The target is a tetratricopeptide repeat-containing protein from Enterobacterales, or possibly one domain of it. The site in question combines helices and loops near the two ends of its chain.

Target sequence: MKKKIDTLREYAMNEDWHTAIKLAASFPRLGNEKIAITRAKEALVRPDFQIQLGRNPDLLLAEGIKALRNKYSF

The binder is a nanobody (VHH), numbered sequentially along its chain rather than by an antibody scheme.

Starting sequence: QVQLVESGGGLVQAGGSLRLSCAASGYTSSIRGSGWYRQAPGKERELVAGISRSGRTTYYADSVKGRFTISRDNAKNTVYLQMNSLKPEDTAVYYCAAFTGIGSLYTYWGQGTQVTVSS

Co-folded model of the target and the binder:
């Protein structure tokens, strides 16, 4: 059976960050990176809502990717 | 179609070094990332190191960090695994993988090369 962390690594090696963010946002223990990863996922799913809050979805995605790299050593 | 050929495996004493090579041919422009996996008898295949096409994204298993280095030569369509400070527990068949997309249908594998580390 393939572990979810191994699947995340495959997405990262393909640089498929949108899918990587969506998968990682479902993990139970995101620690210090939780806010950045969760907001990045929300920016992918509901960009209009983020814009209404005065946020930049592209920046949220970039920060979420940076958080993934830091947390999982990519 | 992508074809992968590994080389560089063999027998080495503990503390020694080996360099594995993985030469890609065929539709190599489709490769988005590469990895080295290993499988010891009775164990699951595990990702040891990975590198994206750009080289900006790498991964190392905890058991090999600081000892193994993955690198790529885009002009030669070749990925390398430099293995230093080898231990008997590194003994396994090492497989090169090329990722052309997500999931097993988009992963290509080499034939494998045996690495044996004697104490």
């Amino acid at each position: 059976m393939k572990k979810k962390i191994d699947t995340l690594r495959e997405y990262a090696m393909n640089e498929d960050w949108h899918t990587a963010i969506k998968l990682a946002a479902s993990f139970p223990r995101l620690g210090n990176e939780k806010i950045a990863i969760t907001r990045a996922k929300e920016a992918l799913v509901r960009p209009d809502f983020q814009i209404q809050l005065g946020r930049n979805p592209d920046l949220l995605l970039a920060e979420g990717i940076k958080a993934l790299r830091n947390k999982y050593s990519f | 179609q992508v074809q992968l050929v590994e080389s560089g495996g063999g027998l080495v004493q503990a503390g020694g070094s080996l360099r594995l090579s993985c030469a890609a041919s065929g539709y190599t422009s489709s490769i988005r990332g590469s990895g080295w996996y290993r499988q010891a008898p009775g164990k699951e295949r595990e990702l040891v190191a990975g590198i994206s096409r750009s080289g900006r994204t790498t991964y190392y298993a905890d058991s090999v960090k600081g000892r193994f280095t993955i690198s790529r030569d885009n002009a030669k369509n070749t990925v390398y695994l430099q293995m230093n400070s080898l231990k008997p527990e590194d003994t396994a068949v090492y497989y090169c993988a090329a990722f052309t997309g997500i999931g097993s249908l988009y992963t290509y594998w080499g034939q494998g090369t045996q690495v044996t580390v004697s104490s």

All structures and binding effects here, however believable, are computed rather than measured.

## Step 1: Position 52

The first change is Ser52 to Thr, in the binder's CDR2. The starting design has no reliable placement on the target, so Ser52 has no known partners. The variant is predicted to lose affinity. It cannot be placed either, leaving the cost of the extra methyl group unexplained.

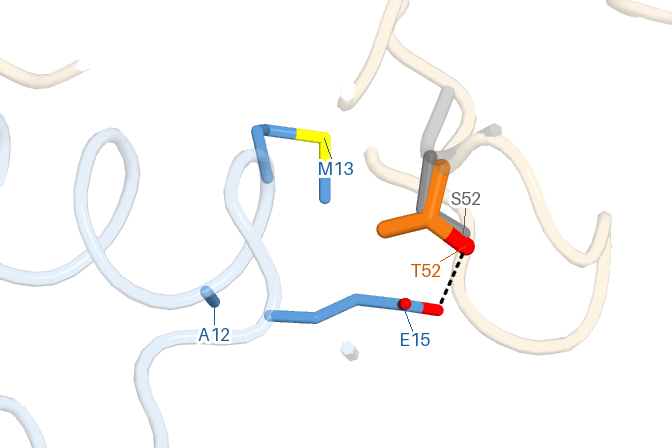
Ser52 to Thr near target Ala12, Met13 and Glu15, with the old side chain gray, the new one orange and target residues blue. Here and below, any dashes link polar atoms that lie close in one sampled model; the description keeps to bonds found in a majority of the models.

## Step 2: Position 59

Tyr59 to Leu replaces a CDR2 aromatic whose contacts are unknown. Against the best design so far, still the start, it likely loses on binding. The pose stays uncertain, so blaming the missing ring or hydroxyl is guesswork.

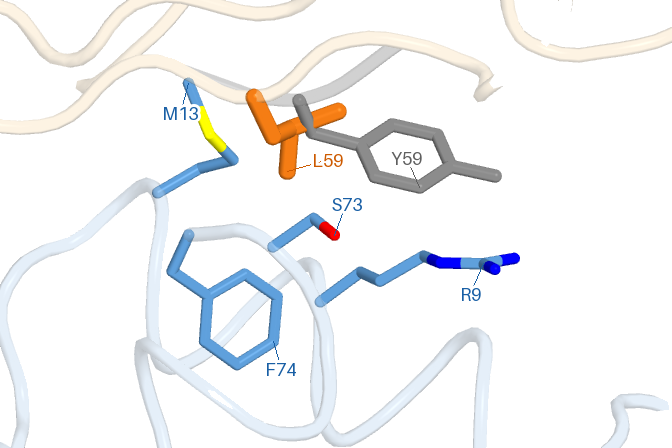
Tyr59 to Leu near target Arg9, Met13, Ser73 and Phe74.

## Step 3: Positions 33, 52 and 56

Gly33 to Glu in CDR1 comes with Ser52 to Gly and Arg56 to Asp in CDR2, all at positions without established contacts. The binder may well hold the target less avidly. It is now more acidic, but no dependable pose ties the loss to charge.

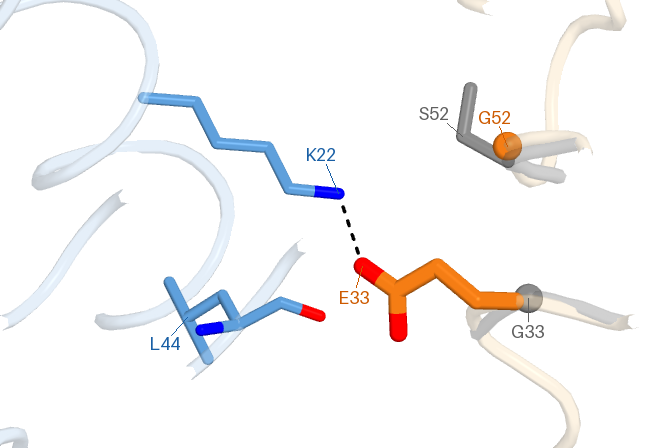
Gly33 to Glu and Ser52 to Gly near target Lys22 and Leu44, with the old binder laid onto the new pose.

## Step 4: Position 102

Ile102 to Met swaps a branched CDR3 side chain, with no assigned partner, for a more flexible one. If tested, it should come out behind the starting design. Its placement is too uncertain to say why.

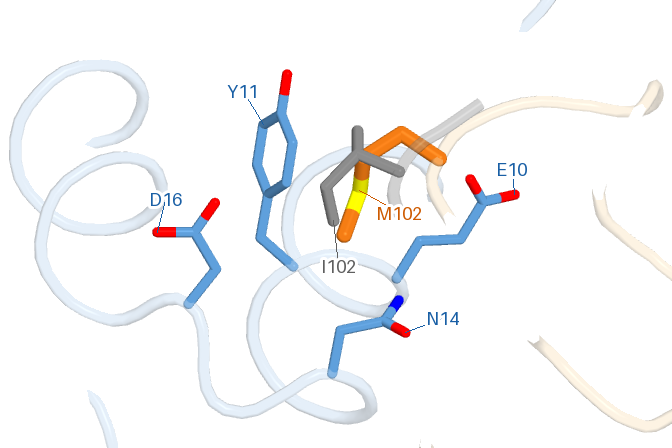
Ile102 to Met near target Glu10, Tyr11, Asn14 and Asp16.

## Step 5: Position 32

Arg32 to His shortens a CDR1 residue of unknown role and removes most of its charge. With histidine installed, the nanobody is predicted to be an inferior binder. No trustworthy contacts emerge to explain this.

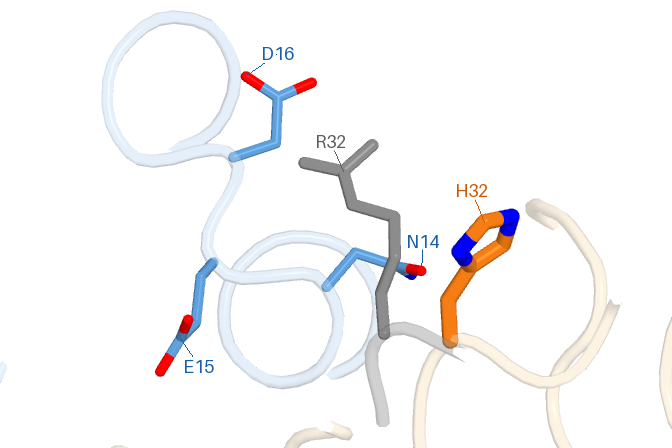
Arg32 to His near target Asn14, Glu15 and Asp16.

## Step 6: Position 50

Gly50 to Thr adds a side chain at the start of CDR2, where contacts are undefined. One would expect this variant to bind more weakly than the start. Crowding is conceivable, but the binding mode remains unresolved.

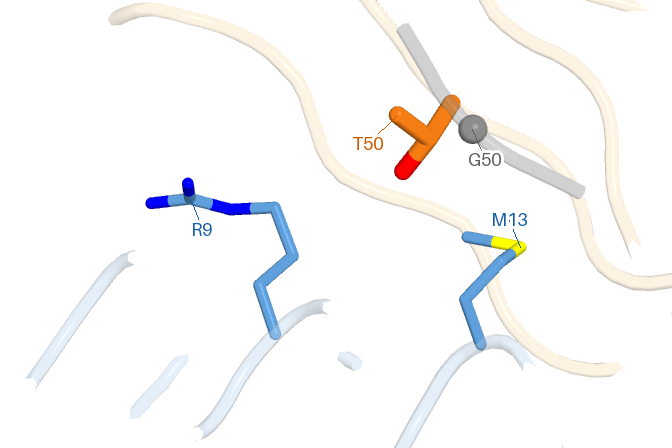
Gly50 to Thr near target Arg9 and Met13.

## Step 7: Position 107

Thr107 to Ala removes a CDR3 hydroxyl with no identified partner. The variant loses affinity in the prediction. Again, there is no credible interface to interpret.

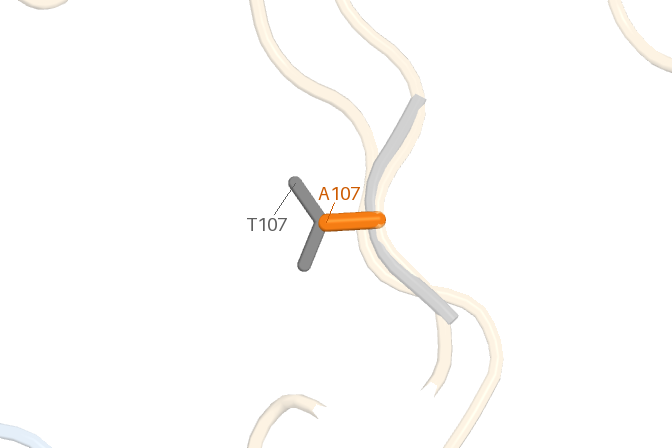
Thr107 to Ala, with the old binder laid onto the new pose and no target residue close enough to draw.

## Step 8: Positions 32, 58 and 59

Arg32 to Tyr in CDR1 joins Thr58 to Phe and Tyr59 to Arg in CDR2, none with known contacts. Against the starting design, the set likely loses on binding. The variant finds no convincing pose, and the changes cannot be judged separately.

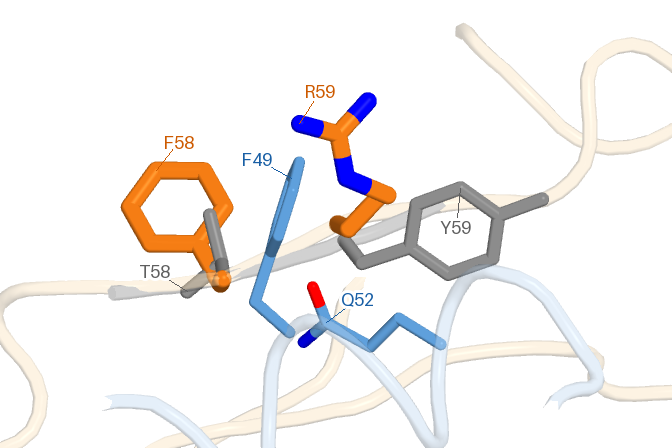
Tyr59 to Arg and Thr58 to Phe near target Phe49 and Gln52, with the old binder laid onto the new pose.

## Step 9: Position 101

Gly101 to Thr puts a branched side chain on a flexible CDR3 position, so far without defined partners. With it, the binder may well grip the target far more avidly.

A well-defined complex appears, with Thr101 resting against target Tyr11 and Asn14. That contact, or a stiffer loop, may help settle the pose. This becomes the best design so far.

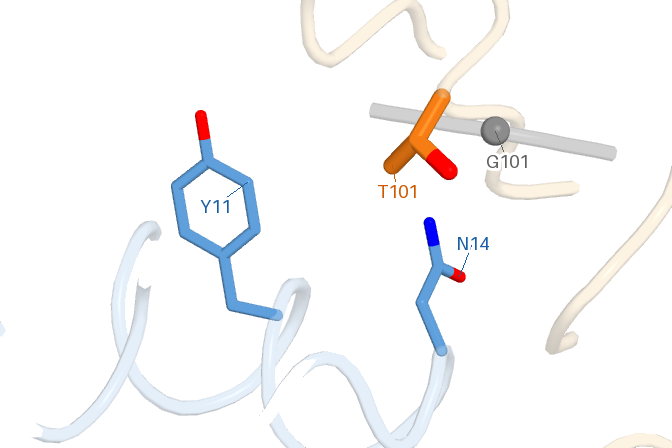
Gly101 to Thr near target Tyr11 and Asn14.

## Step 10: Position 59

Tyr59 to Trp enlarges a CDR2 ring that hydrogen-bonds to target Arg9 and lies against Arg9, Met13 and Phe74. If tested, it should come out about level with the best design so far.

Trp59 keeps that packing and hydrogen-bonds to the backbone of target Tyr72 instead. Elsewhere, bonds disappear between the binder's Gly33 backbone and target Asn14, binder Lys65 and target Ser73, and binder Thr107 and target Glu10. The larger ring may compensate, but Tyr59 stays.

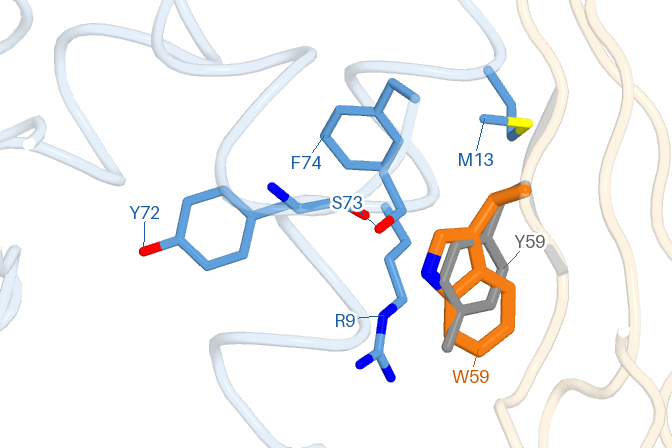
Tyr59 to Trp near target Arg9, Met13, Tyr72, Ser73 and Phe74.

## Step 11: Positions 32, 51 and 52

The changes are Arg32 to Tyr in CDR1, plus Ile51 to Leu and Ser52 to Arg in CDR2. Arg32 leans on target Asn14, Ile51 grazes Met13, and Ser52 contacts Met13 and Glu15, hydrogen-bonding to the latter. With these installed, the nanobody is predicted to be a far inferior binder.

The defined pose is lost. Arginine may be too bulky at position 52 despite the acidic neighbor, though the other changes could equally be responsible.

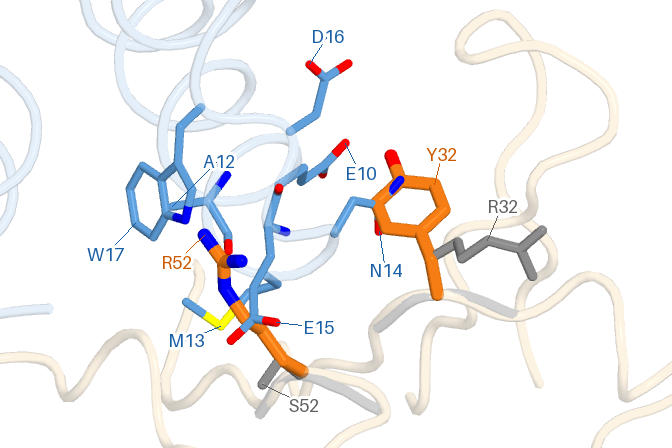
Ser52 to Arg and Arg32 to Tyr near target Glu10 and Ala12 through Trp17, with the variant laid onto the earlier design's pose.

## Step 12: Positions 32, 105 and 107

Arg32 to Tyr now accompanies Leu105 to Val and Thr107 to Glu in CDR3. Arg32 contacts target Asn14, Leu105 sits against Glu10 and Tyr11, and Thr107 hydrogen-bonds to Glu10. One would expect much weaker binding than for the best design so far.

No reliable complex remains. Glu107 could repel target Glu10 and valine could fall short of Tyr11, but neither effect is isolated.

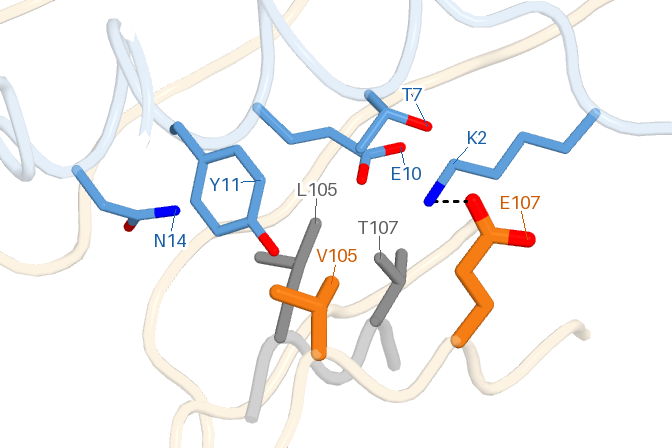
Leu105 to Val and Thr107 to Glu near target Lys2, Thr7, Glu10, Tyr11 and Asn14.

## Step 13: Position 99

Phe99 to Leu alters a CDR3 residue lying against target Glu10 and Met13. The variant is predicted to lose a great deal of affinity.

This change alone leaves the binder without a dependable placement. Leucine is still hydrophobic, so the surface probably needs the reach and flat face of a ring, which suits methionine well.

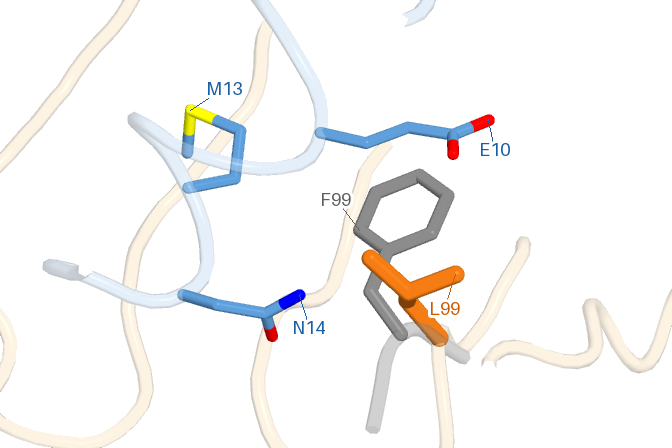
Phe99 to Leu near target Glu10, Met13 and Asn14.

## Step 14: Position 52

Ser52 to Ala removes the hydroxyl from a CDR2 residue that touches target Met13 and Glu15 and hydrogen-bonds to Glu15. Against the best design so far, it likely wins on binding.

Ala52 retains only its packing against Glu15. Perhaps the hydrogen bond did not repay the cost of taking the hydroxyl out of water. A snug space would also fit the earlier setback with threonine. Ala52 is carried forward alongside Thr101.

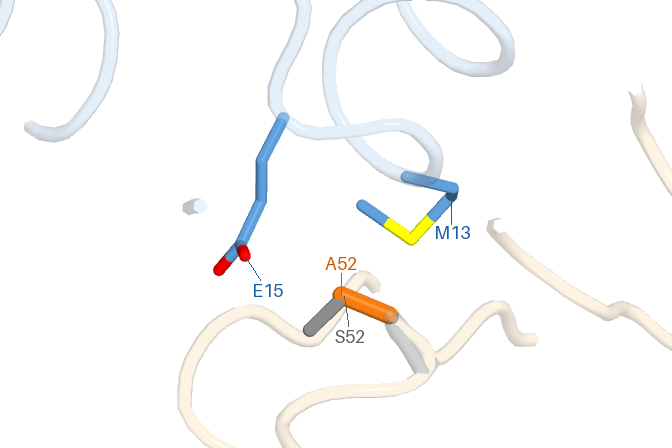
Ser52 to Ala near target Met13 and Glu15.

## Step 15: Positions 30, 101 and 106

Ser30 to Ile in CDR1 comes with Thr101 to Gly and Tyr106 to Lys in CDR3. Of the old residues, only Thr101 consistently touches the target, at Asn14. The binder may well hold the target more avidly with this set.

Ile30 and Lys106 make no lasting contact. The backbones of binder Thr100 and Gly101 now hydrogen-bond to target Asn14, and that of Gly103 to Asp16. Glycine may let the loop lie closer, although the start also had it and fared much worse in prediction than the Thr101 variant. Any benefit therefore seems to depend on the other substitutions. All three changes are kept.

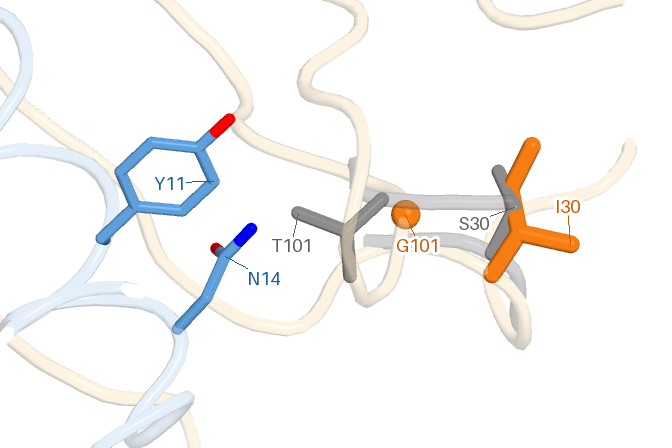
Thr101 to Gly and Ser30 to Ile, with target Tyr11 and Asn14.

## Step 16: Positions 32, 59 and 105

Arg32 to Leu, Tyr59 to Asn and Leu105 to Val alter each CDR. Arg32 touches target Asn14 and hydrogen-bonds to its backbone. Tyr59 bonds to Arg9 and covers Arg9, Met13 and Phe74, while Leu105 meets Glu10 and Tyr11. If tested, this set should come out far behind the best design so far.

The pose becomes indeterminate. Each replacement is smaller, so lost contact across the site is plausible, with no single culprit established.

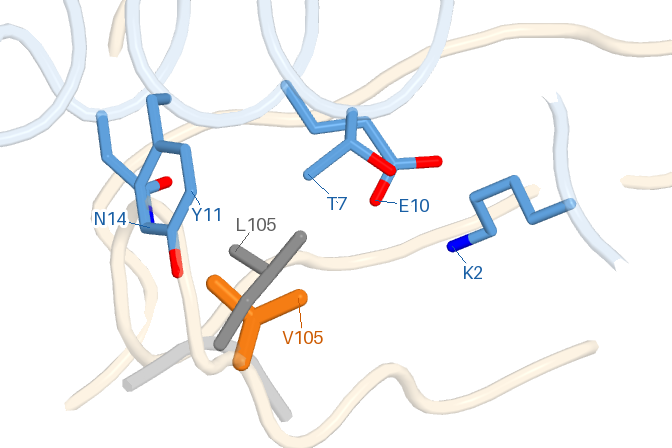
Leu105 to Val near target Lys2, Thr7, Glu10, Tyr11 and Asn14, with the variant laid onto the earlier design's pose.

## Step 17: Positions 53, 54 and 56

Arg53 to Lys, Ser54 to Asn and Arg56 to Tyr all fall in CDR2. Ser54 hydrogen-bonds to target Glu15, while Arg53 just brushes Met13 and Arg56 skims Glu15 and Arg69. With these installed, the nanobody is predicted to prove a much poorer binder.

It no longer settles convincingly on the target. Disturbing the Ser54 bond or removing positive charge near Glu15 might contribute.

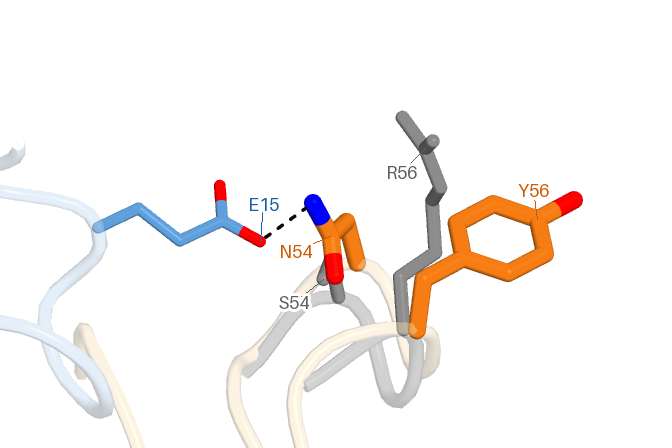
Arg56 to Tyr and Ser54 to Asn near target Glu15.

## Step 18: Position 59

Tyr59 to Met replaces the CDR2 ring that bonds to target Arg9 and rests on Arg9, Met13 and Phe74. One would expect this variant to bind far more weakly than the best design so far.

Met59 touches the same residues plus Ala12, but the Arg9 hydrogen bond is gone. So are the bonds from the binder's Thr100 backbone to target Asn14 and from Thr107 to Glu10. Since tryptophan was tolerated and leucine also fell behind, the position probably needs an aromatic ring, perhaps with a polar group.

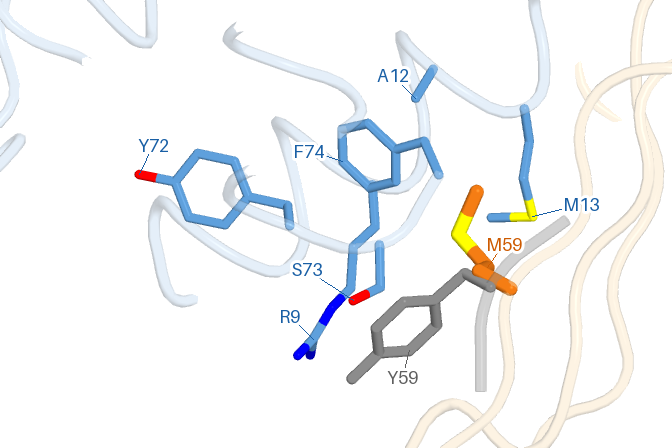
Tyr59 to Met near target Arg9, Ala12, Met13, Tyr72, Ser73 and Phe74.

## Step 19: Position 102

Ile102 to Val trims a CDR3 residue that only grazes target Asp16. The variant is predicted to keep roughly the same affinity.

Val102 makes the same glancing contact, which may be why the trim matters little. The bond from binder Thr107 to target Glu10 disappears without evident cost. Ile102 stays.

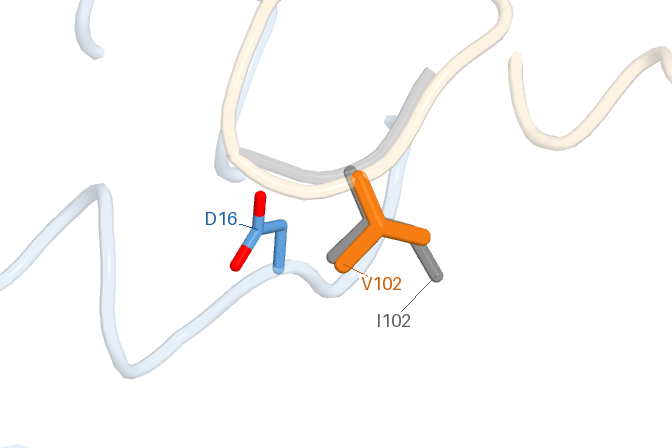
Ile102 to Val near target Asp16.

## What this target wants

The best design overall comes from step 15, with a well-defined modelled interface and far better predicted binding than the start. It carries Ser30 to Ile, Ser52 to Ala and Tyr106 to Lys, with position 101 back to glycine.

Final sequence: QVQLVESGGGLVQAGGSLRLSCAASGYTSIIRGSGWYRQAPGKERELVAGIARSGRTTYYADSVKGRFTISRDNAKNTVYLQMNSLKPEDTAVYYCAAFTGIGSLKTYWGQGTQVTVSS

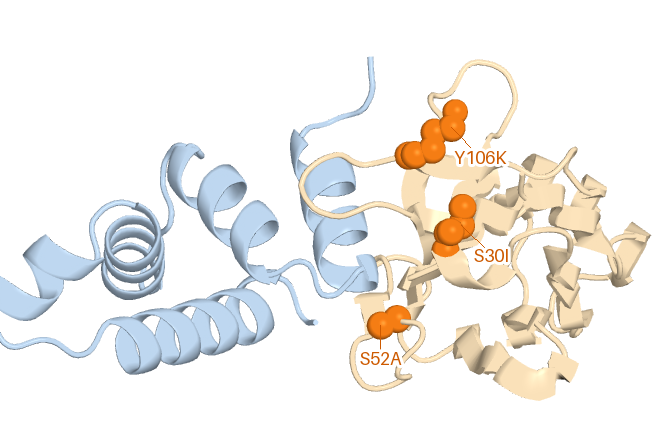
The whole final complex, with the target pale blue, the binder pale orange and side chains differing from the start as orange spheres.

The predictions favor aromatic rings on the binder around target Met13: Phe99, which also meets Glu10, and Tyr59, which reaches Arg9 and Phe74. Tryptophan can stand in at 59. They also favor a small side chain at 52, with alanine doing best beside target Glu15.

Polar partners surround this core. Target Asn14 bonds to binder Arg32 and the backbones of Gly33, Thr100 and Gly101, while Asp16 bonds to the Gly103 backbone. Target Glu15 takes the hydroxyls of Ser54 and Thr57, and Thr57 also contacts Arg69 and Trp17. Target Glu10 bonds to Thr107 and framework Tyr37. The binder's Leu105 adds hydrophobic cover over Glu10 and Tyr11, as framework Leu47 does over Arg9. Many of these roles are modelled without being individually tested.

The clearest things to avoid, by these predictions, are aliphatic replacements for the rings at 59 and 99. Bulk at 52, replacing Arg32, shortening Leu105 and an acid at 107 also look unfavorable, though that evidence comes from combined changes or uncertain poses.